# Substitutions in a minibinder against Immunity protein 50

The target was Immunity protein 50, from Actinomycetes.

Target sequence: MTKNYPEFPDLTDVYLEDSYVLGISETPGTVVFSLDLVLTPGHPRYQTPPPDEQYCYAKAELVFAEVTGVRWPRRSDLTFTDATGEVDLGNIDTMVYRNDHYELTGDWGEVHIYTTQPPRLTFG

Starting binder sequence: MKKYLEIKTPKNSFILEVESEEEAEIVIEALKKGKSVLVKGKSKKYLYVLYLDENGNLVVKKYKLKDDEEALKNLPADAVKV

A model of the two together, with the target as the first chain:
């Protein structure tokens, strides 16, 4: 069973591929991606983007709970600096759920997060 | 079919989408010569400026395409544009 990220209720009205990862943290049972998250117009928190931005961005945490295992097939310490001097780790280029784990990829690497819980967003 | 170049250094690695093997060779040769490289990546959504720091680690600056003038403004004169 494979699910693409928009099939999860919390992620239906976001666009991860152009969202920025600001940090990735692991604590027992939990993995958190700190994001500058792109919201699409259907999202309850959506607001018209500022004139100098393509998207509506909101600070958010993407939370995976009740995690029983984490694997990193590859990982990079690379950081990026944008035109305004802000630093990020890149985007979430892919996110899929496969049977018993999530597979996420980006410039920061590839992580497999084992849990049966759906991903949750919390806003800052 | 997309093609990829992996740039691996002691501290980090970066996978760059390239349009051809020739493009990949140009990037690698420029980095080996200590030059900065300007290249489009990720389905042409971003411009990257790549260079190796004094410790041989890869530095990547990422610009949205709308920010191309800012990327060019700070580019060294001897940089390689791909």
């Amino acid at each position: 069973m494979t699910k693409n990220y928009p099939e999860f209720p919390d992620l239906t009205d976001v666009y991860l591929e152009d969202s920025y990862v600001l940090g990735i943290s692991e604590t027992p049972g939990t993995v958190v991606f700190s994001l500058d998250l792109v919201l699409t117009p259907g999202h309850p928190r959506y607001q018209t983007p500022p004139p100098d931005e393509q998207y509506c961005y909101a600070k958010a945490e993407l939370v995976f709970a009740e995690v029983t295992g984490v694997r990193w097939p590859r990982r990079s310490d690379l950081t990026f600096t944008d035109a305004t001097g802000e630093v990020d780790l890149g985007n979430i280029d892919t996110m899929v759920y496969r049977n018993d784990h999530y597979e996420l990829t980006g410039d920061w690497g590839e992580v497999h997060i084992y849990t049966t819980q759906p991903p949750r967003l919390t806003f800052g | 079919m997309k093609k990829y170049l992996e740039i691996k250094t002691p501290k980090n690695s970066f996978i760059l989408e390239v349009e051809s093997e020739e493009e990949a060779e140009i990037v690698i040769e420029a980095l080996k010569k200590g030059k900065s490289v300007l290249v489009k990546g990720k389905s042409k959504k971003y411009l990257y400026v790549l260079y190796l720091d004094e410790n041989g680690n890869l530095v990547v600056k990422k610009y949205k395409l709308k920010d191309d003038e800012e990327a060019l403004k700070n580019l060294p004169a001897d940089a390689v544009k791909v």

All structures and binding outcomes were estimated by computation, and none was measured.

## The binder strands facing target L78, F80 and A83

The first trial evaluated Y48A with Y63L, and the resulting binder was predicted to bind more loosely than the template, meaning the best design so far (here the starting one). Binder Y48 had rested against target F80, and binder Y63 against target A83. With both rings removed, the variant could not be placed reliably on the target. Lost packing was a plausible cause, and the template was kept.

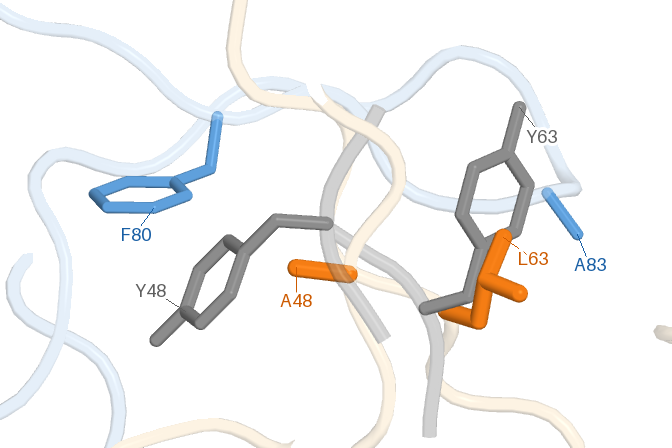
Y63L and Y48A beside target F80 and A83, with old side chains in gray, new ones in orange and target residues in blue. Each close-up shows one of several predicted models, with close polar atoms joined by dashes; some don't hold up in repeat predictions, and the text doesn't count them.

Bearing Y48H, K62R and E70N, the binder was predicted to bind less strongly. Binder Y48 had touched target F80, and binder E70 target A83. Binder K62 had lain against target Y20 and F80, paired its backbone with target T81 and formed a salt bridge with target D88. Arginine preserved the charge, but no dependable pose showed whether the bridge survived.

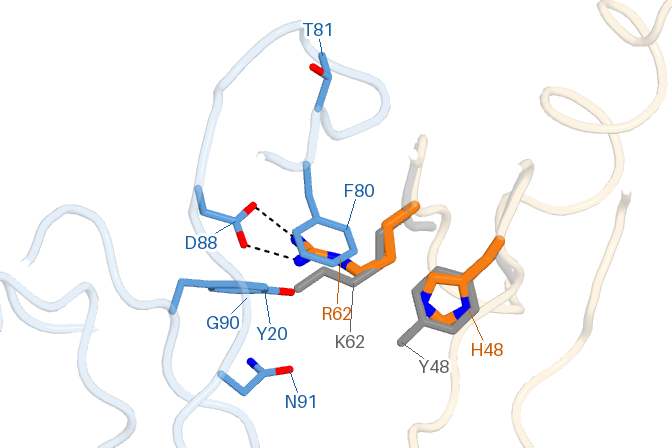
K62R and Y48H near target Y20, F80, T81 and D88.

The modelled interaction of the F14L, Y46L and K61V variant gained greatly in strength, and it became the template. Binder L14 packed against target L78 and F80 as the phenylalanine had, binder L46 gave up the tyrosine's hydrogen bond to target N91, and binder position 61 still only grazed target T81. Elsewhere, binder K42 gained a hydrogen bond to target N91 and binder K62 reached target D82, while binder K64 and E70 stopped packing against target Y20 and A83, respectively. The binder may have settled into a better fit, but no single substitution could be credited.

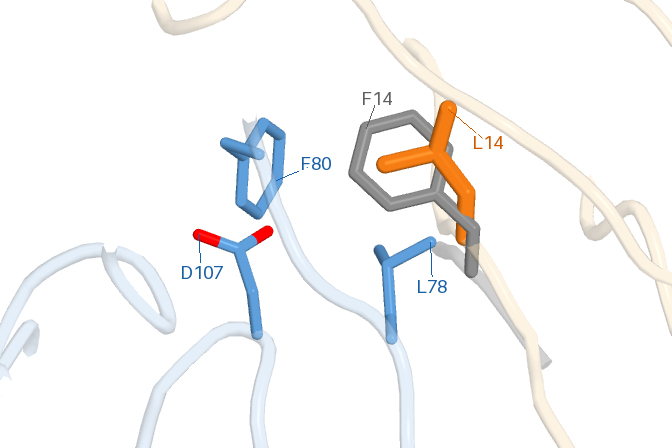
F14L beside target L78, F80 and D107.

What K11Y with V60S did to predicted binding was to reduce it sharply. Binder K11 had only brushed target D77, whereas binder V60 had packed against target L78 and F80 and shared a backbone hydrogen bond with target T81. No reliable pose emerged, perhaps because serine offered less nonpolar surface and less support for a strand.

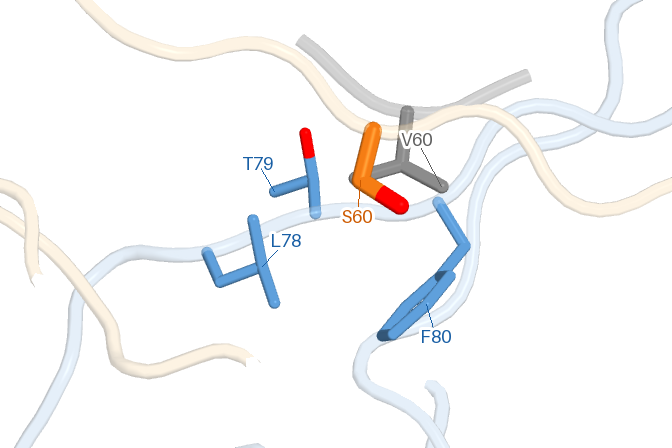
V60S, overlaid on the template's pose, with target L78, T79 and F80.

Against the template, the K11R, N12P and V37R variant lost heavily on predicted affinity and had no clear placement. Binder N12 had lain against target D77 and L78, while binder K11 made scant contact and V37 no steady one. Proline may have distorted the strand at position 12, although either arginine could also have contributed.

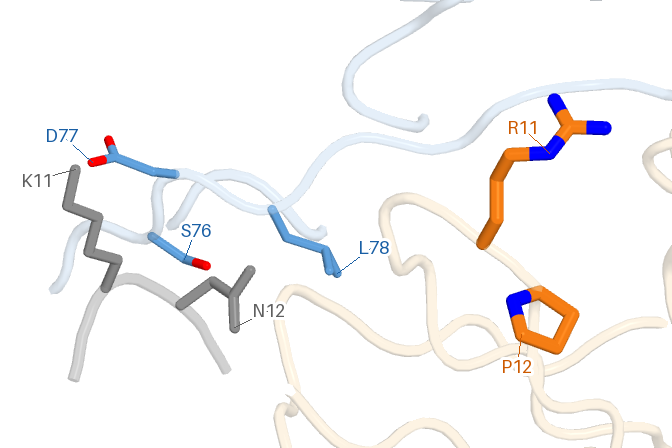
K11R and N12P, overlaid on the template's pose, with target S76, D77 and L78.

As for K42S with V60S, the binder was expected to hold the target far more loosely. Binder K42 had formed salt bridges with target D93 and D107 besides its bond to target N91. The new pose was uncertain, but the serines removed both that positive charge and the nonpolar side chain facing target L78 and F80.

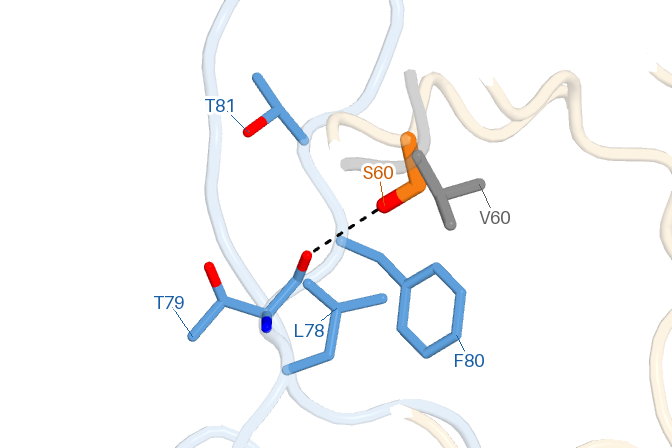
V60S beside target L78, T79, F80 and T81.

The next trial evaluated S13I with V60Q, giving a far looser predicted binder with no trustworthy pose. Binder S13 had made a backbone hydrogen bond to target S76. Glutamine, like serine before it, put a polar group at binder position 60, which probably suited target L78 and F80 poorly.

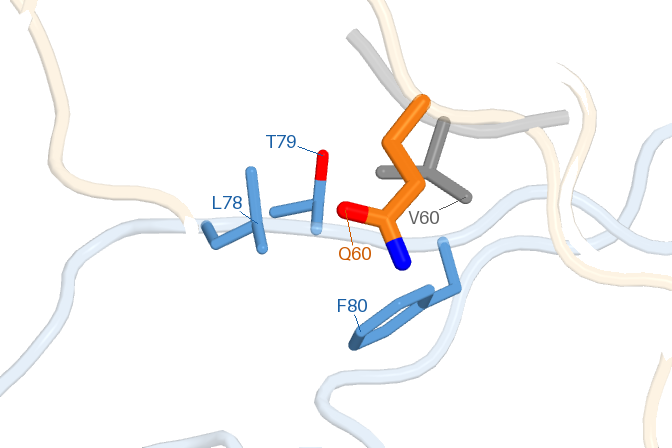
V60Q beside target L78, T79 and F80.

Bearing L58F and Y63A, the binder was computed to bind much less strongly. Binder L58 had packed against target L78, and binder Y63 against target A83. Crowding at the first site or lost surface at the second could have been responsible, but the model was too uncertain to distinguish them.

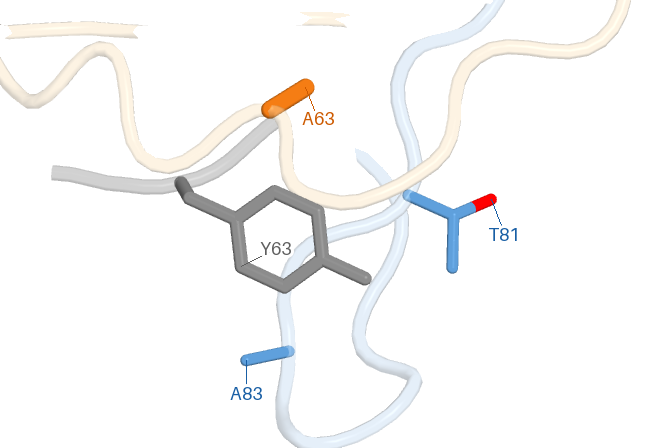
Y63A, overlaid on the template's pose, with target T81 and A83.

The modelled interaction of the L14Y and K62I variant lost much of its strength, leaving no well-defined complex. Tyrosine added bulk and a hydroxyl where binder L14 had met target L78 and F80. Binder K62 had lain against target F80 and D82, and isoleucine could not reproduce its salt bridge with target D88.

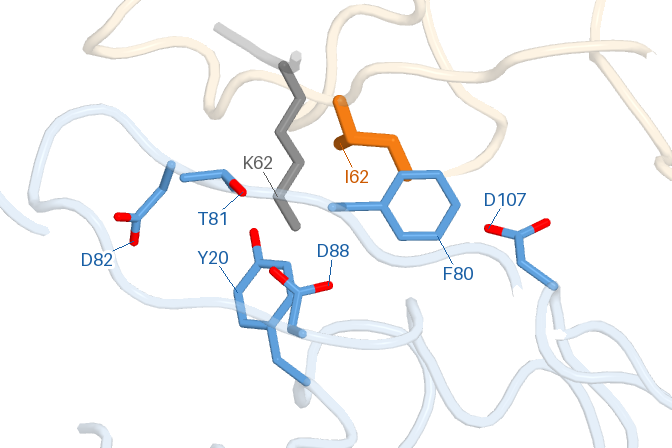
K62I among target Y20, F80, T81, D82 and D88.

The effect of L14M with Y48V was a large reduction in predicted binding, with no reliable pose. Both original binder residues had touched target F80, and L14 also target L78. Since both replacements were nonpolar, the result suggested that shape mattered here as well as hydrophobicity.

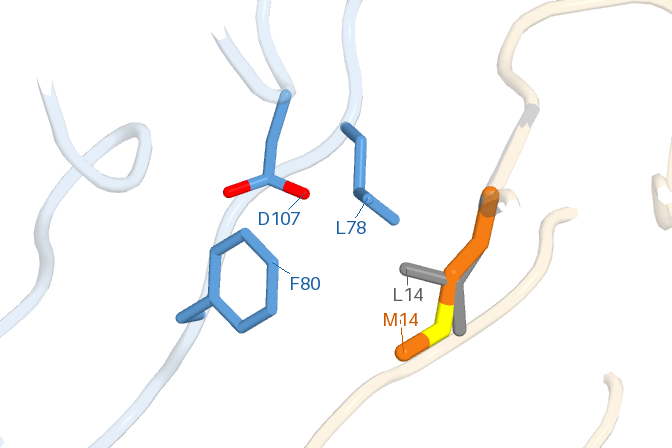
L14M, overlaid on the template's pose, with target L78, F80 and D107.

Against the template, the E19P and Y48V variant fell far behind on predicted affinity and could not be positioned with confidence. Binder E19 sat in a loop without steady target contact, so the likelier cause was the loss of the binder's Y48 ring from target F80, although proline might have disturbed the fold.

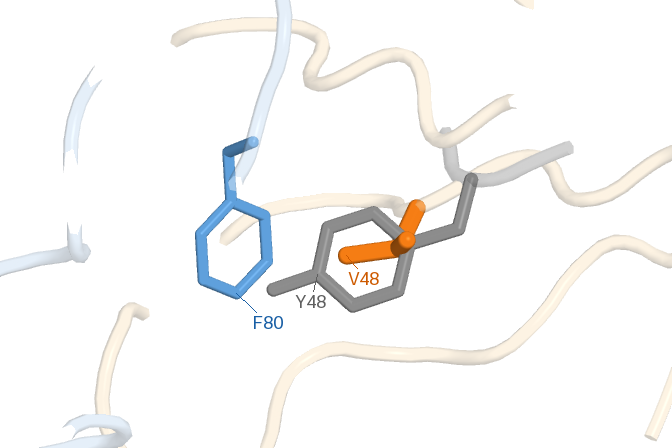
Y48V beside target F80.

As for S13G, L14H and K45I, the binder was expected to bind far more loosely, and its pose was unresolved. Glycine may have loosened the strand bonded to target S76, histidine brought polarity to the position facing target L78 and F80, and isoleucine removed the charge that had paired with target D18.

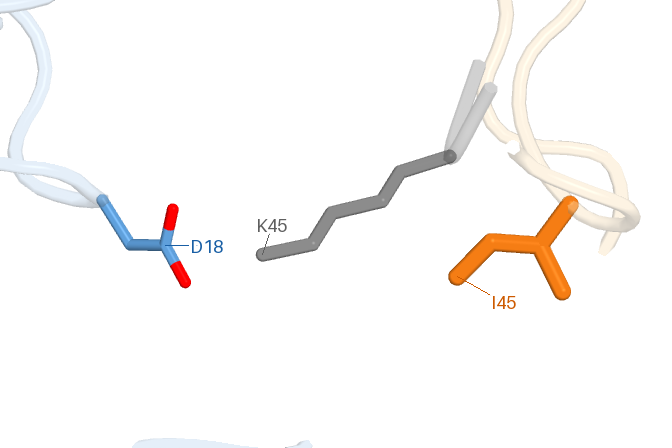
K45I, overlaid on the template's pose, with target D18.

## Binder position 12 and the target loop at D77

Next to be evaluated were N12A, L14F and V60A, and the result was a far looser predicted binder without a settled pose. The alanines shortened the binder side chains that had met target D77 and L78 (position 12) and target L78 and F80 (position 60). Restoring the larger phenylalanine at binder position 14 evidently did not compensate.

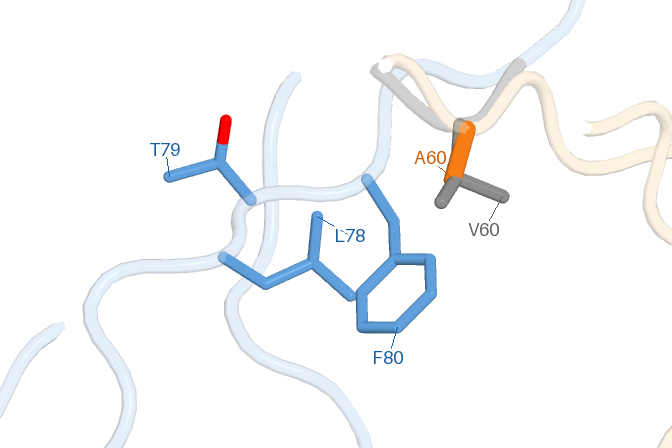
V60A beside target L78, T79 and F80.

Bearing N12Q and A77P, the binder was predicted to bind much more strongly and became the template. Binder Q12 kept the packing against target D77 and L78, and neighbouring binder K11 now rested against target D77. Binder position 77, in a loop, made no steady target contact before or after. The longer glutamine may have fitted better, or proline may have stiffened the binder, but the small change in contacts did not explain so large a gain.

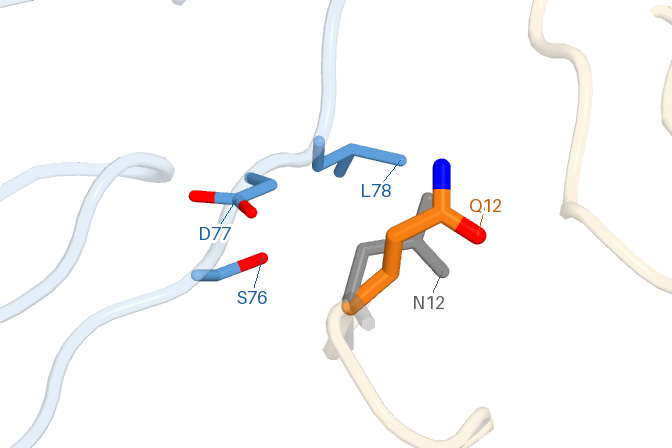
N12Q beside target S76, D77 and L78.

The modelled interaction of the Q12G, L14F and V61K variant lost greatly in strength and had no dependable geometry. Glycine removed the side chain lying against target D77 and L78, possibly loosening the strand too. The other substitutions restored starting residues near target L78 and T81, and their share could not be separated.

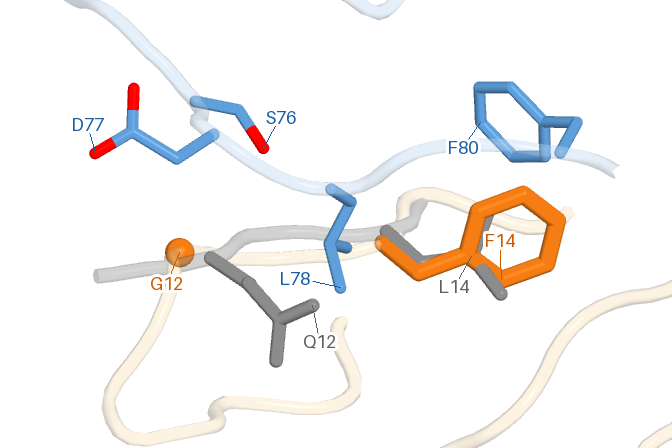
L14F and Q12G near target S76, D77, L78 and F80.

## The strand along target T81 and the surrounding acidic residues

What V61F with K62H did to predicted binding was to improve it, and both substitutions entered the template. Binder F61 packed against target T81, which valine had only grazed. Binder H62 kept the backbone pairing with target T81, lay against target Y20, F80, D82 and D88, and replaced the salt bridge to D88 with a hydrogen bond. Binder K66 regained a hydrogen bond to the backbone of target D52, while binder K42 stopped packing against target N91. The broader packing of the rings may have outweighed the lost charge pair.

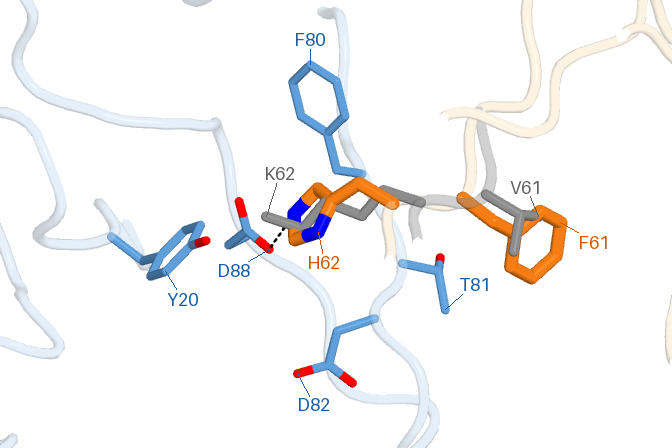
K62H and V61F among target Y20, F80, T81, D82 and D88.

Against this template, the Y63W and K64A variant lost on predicted affinity. Binder W63 still touched target A83, as tyrosine had, but binder A64 made no steady contact where lysine had formed a salt bridge with target E53. That missing bridge was the more likely cause.

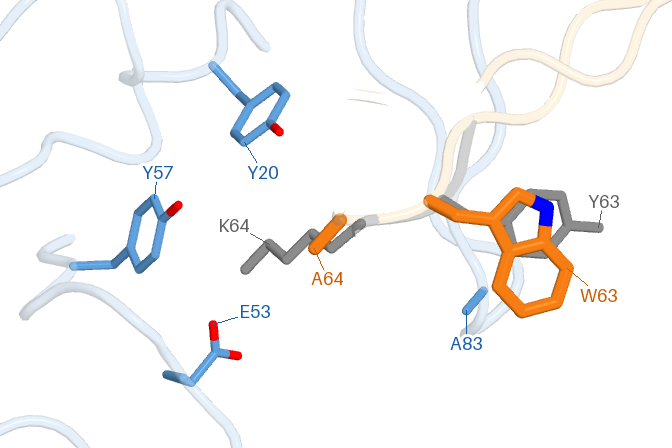
K64A and Y63W near target Y20, E53, Y57 and A83.

As for K42Y, F61V and K64P, the binder was expected to bind far more loosely. Binder V61 still met target T81, but binder Y42 lost the links to target N91, D93 and D107, and binder P64 the bridge to target E53. Binder K44 took over the partners of K42, while binder K45 parted from target D18. The substitute lysine apparently could not offset the wider loss of charge pairing.

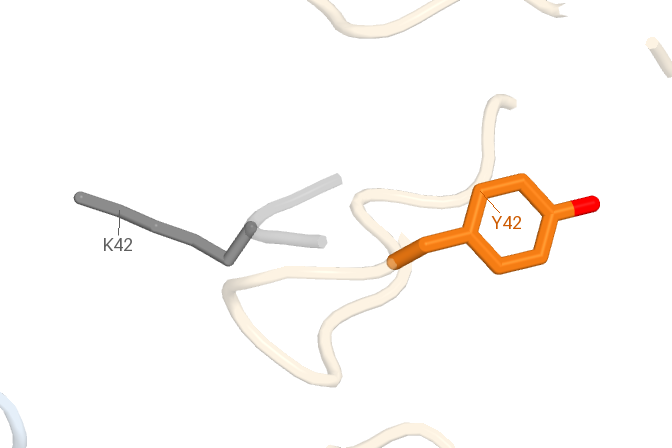
K42Y, with the template overlaid on the variant's pose and no target residue near enough to be drawn.

When K42R, L58S and H62L were evaluated, the result was a far looser predicted binder with no reliable placement. Arginine kept the charge facing target D93 and D107, but serine withdrew nonpolar surface from target L78, and the leucine side chain could not hydrogen-bond to target D88. Any of the three could have contributed.

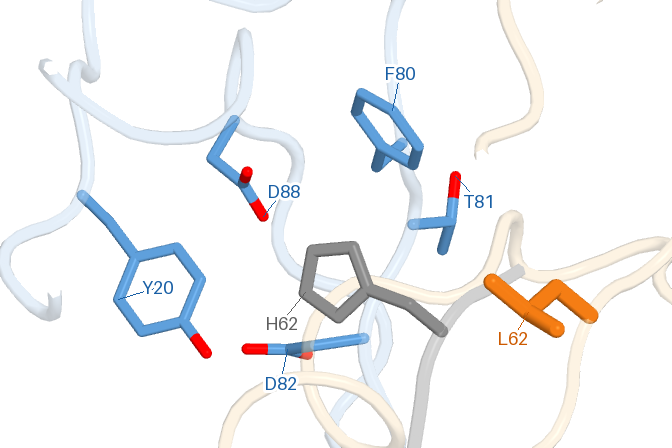
H62L, overlaid on the template's pose, with target Y20, F80, T81, D82 and D88.

## The interface as a whole

The best design was the template established by V61F and K62H. It differed from the start by N12Q, F14L, Y46L, K61F, K62H and A77P, and was predicted to bind far more strongly, through a confidently modelled interface.

Final binder sequence: MKKYLEIKTPKQSLILEVESEEEAEIVIEALKKGKSVLVKGKSKKLLYVLYLDENGNLVVFHYKLKDDEEALKNLPPDAVKV

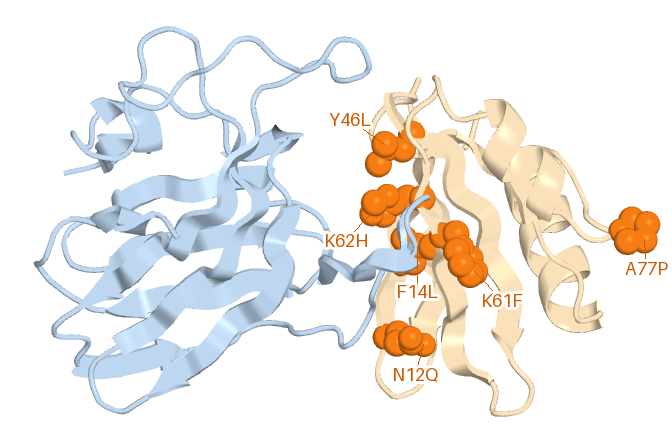
The final complex, with the target in pale blue, the binder in pale orange and side chains that differ from the start as orange spheres.

The predictions favored a closely fitted nonpolar surface over target L78 and F80, supplied by binder L14, L58, V60 and the ring of Y48. Beside it, binder V60 and H62 paired their backbones with target T81, the rings of binder F61 and Y63 covered target T81 and A83, and binder H62 combined packing with a hydrogen bond to target D88. Binder K11, Q12 and S13 held the target loop from S76 to L78 through packing and backbone hydrogen bonds. Around these, the predictions favored binder lysines: K42 for target N91, D93 and D107, K45 for target D18, K64 for target E53 and K66 for the backbone of target D52.

They disfavored binders with small or polar residues at position 60, replacements for Y48 or L14, glycine, alanine or proline at position 12, aliphatic residues at position 62, or uncharged residues in place of K42, K45 or K64. Because every trial combined substitutions, each of these preferences remained an inference.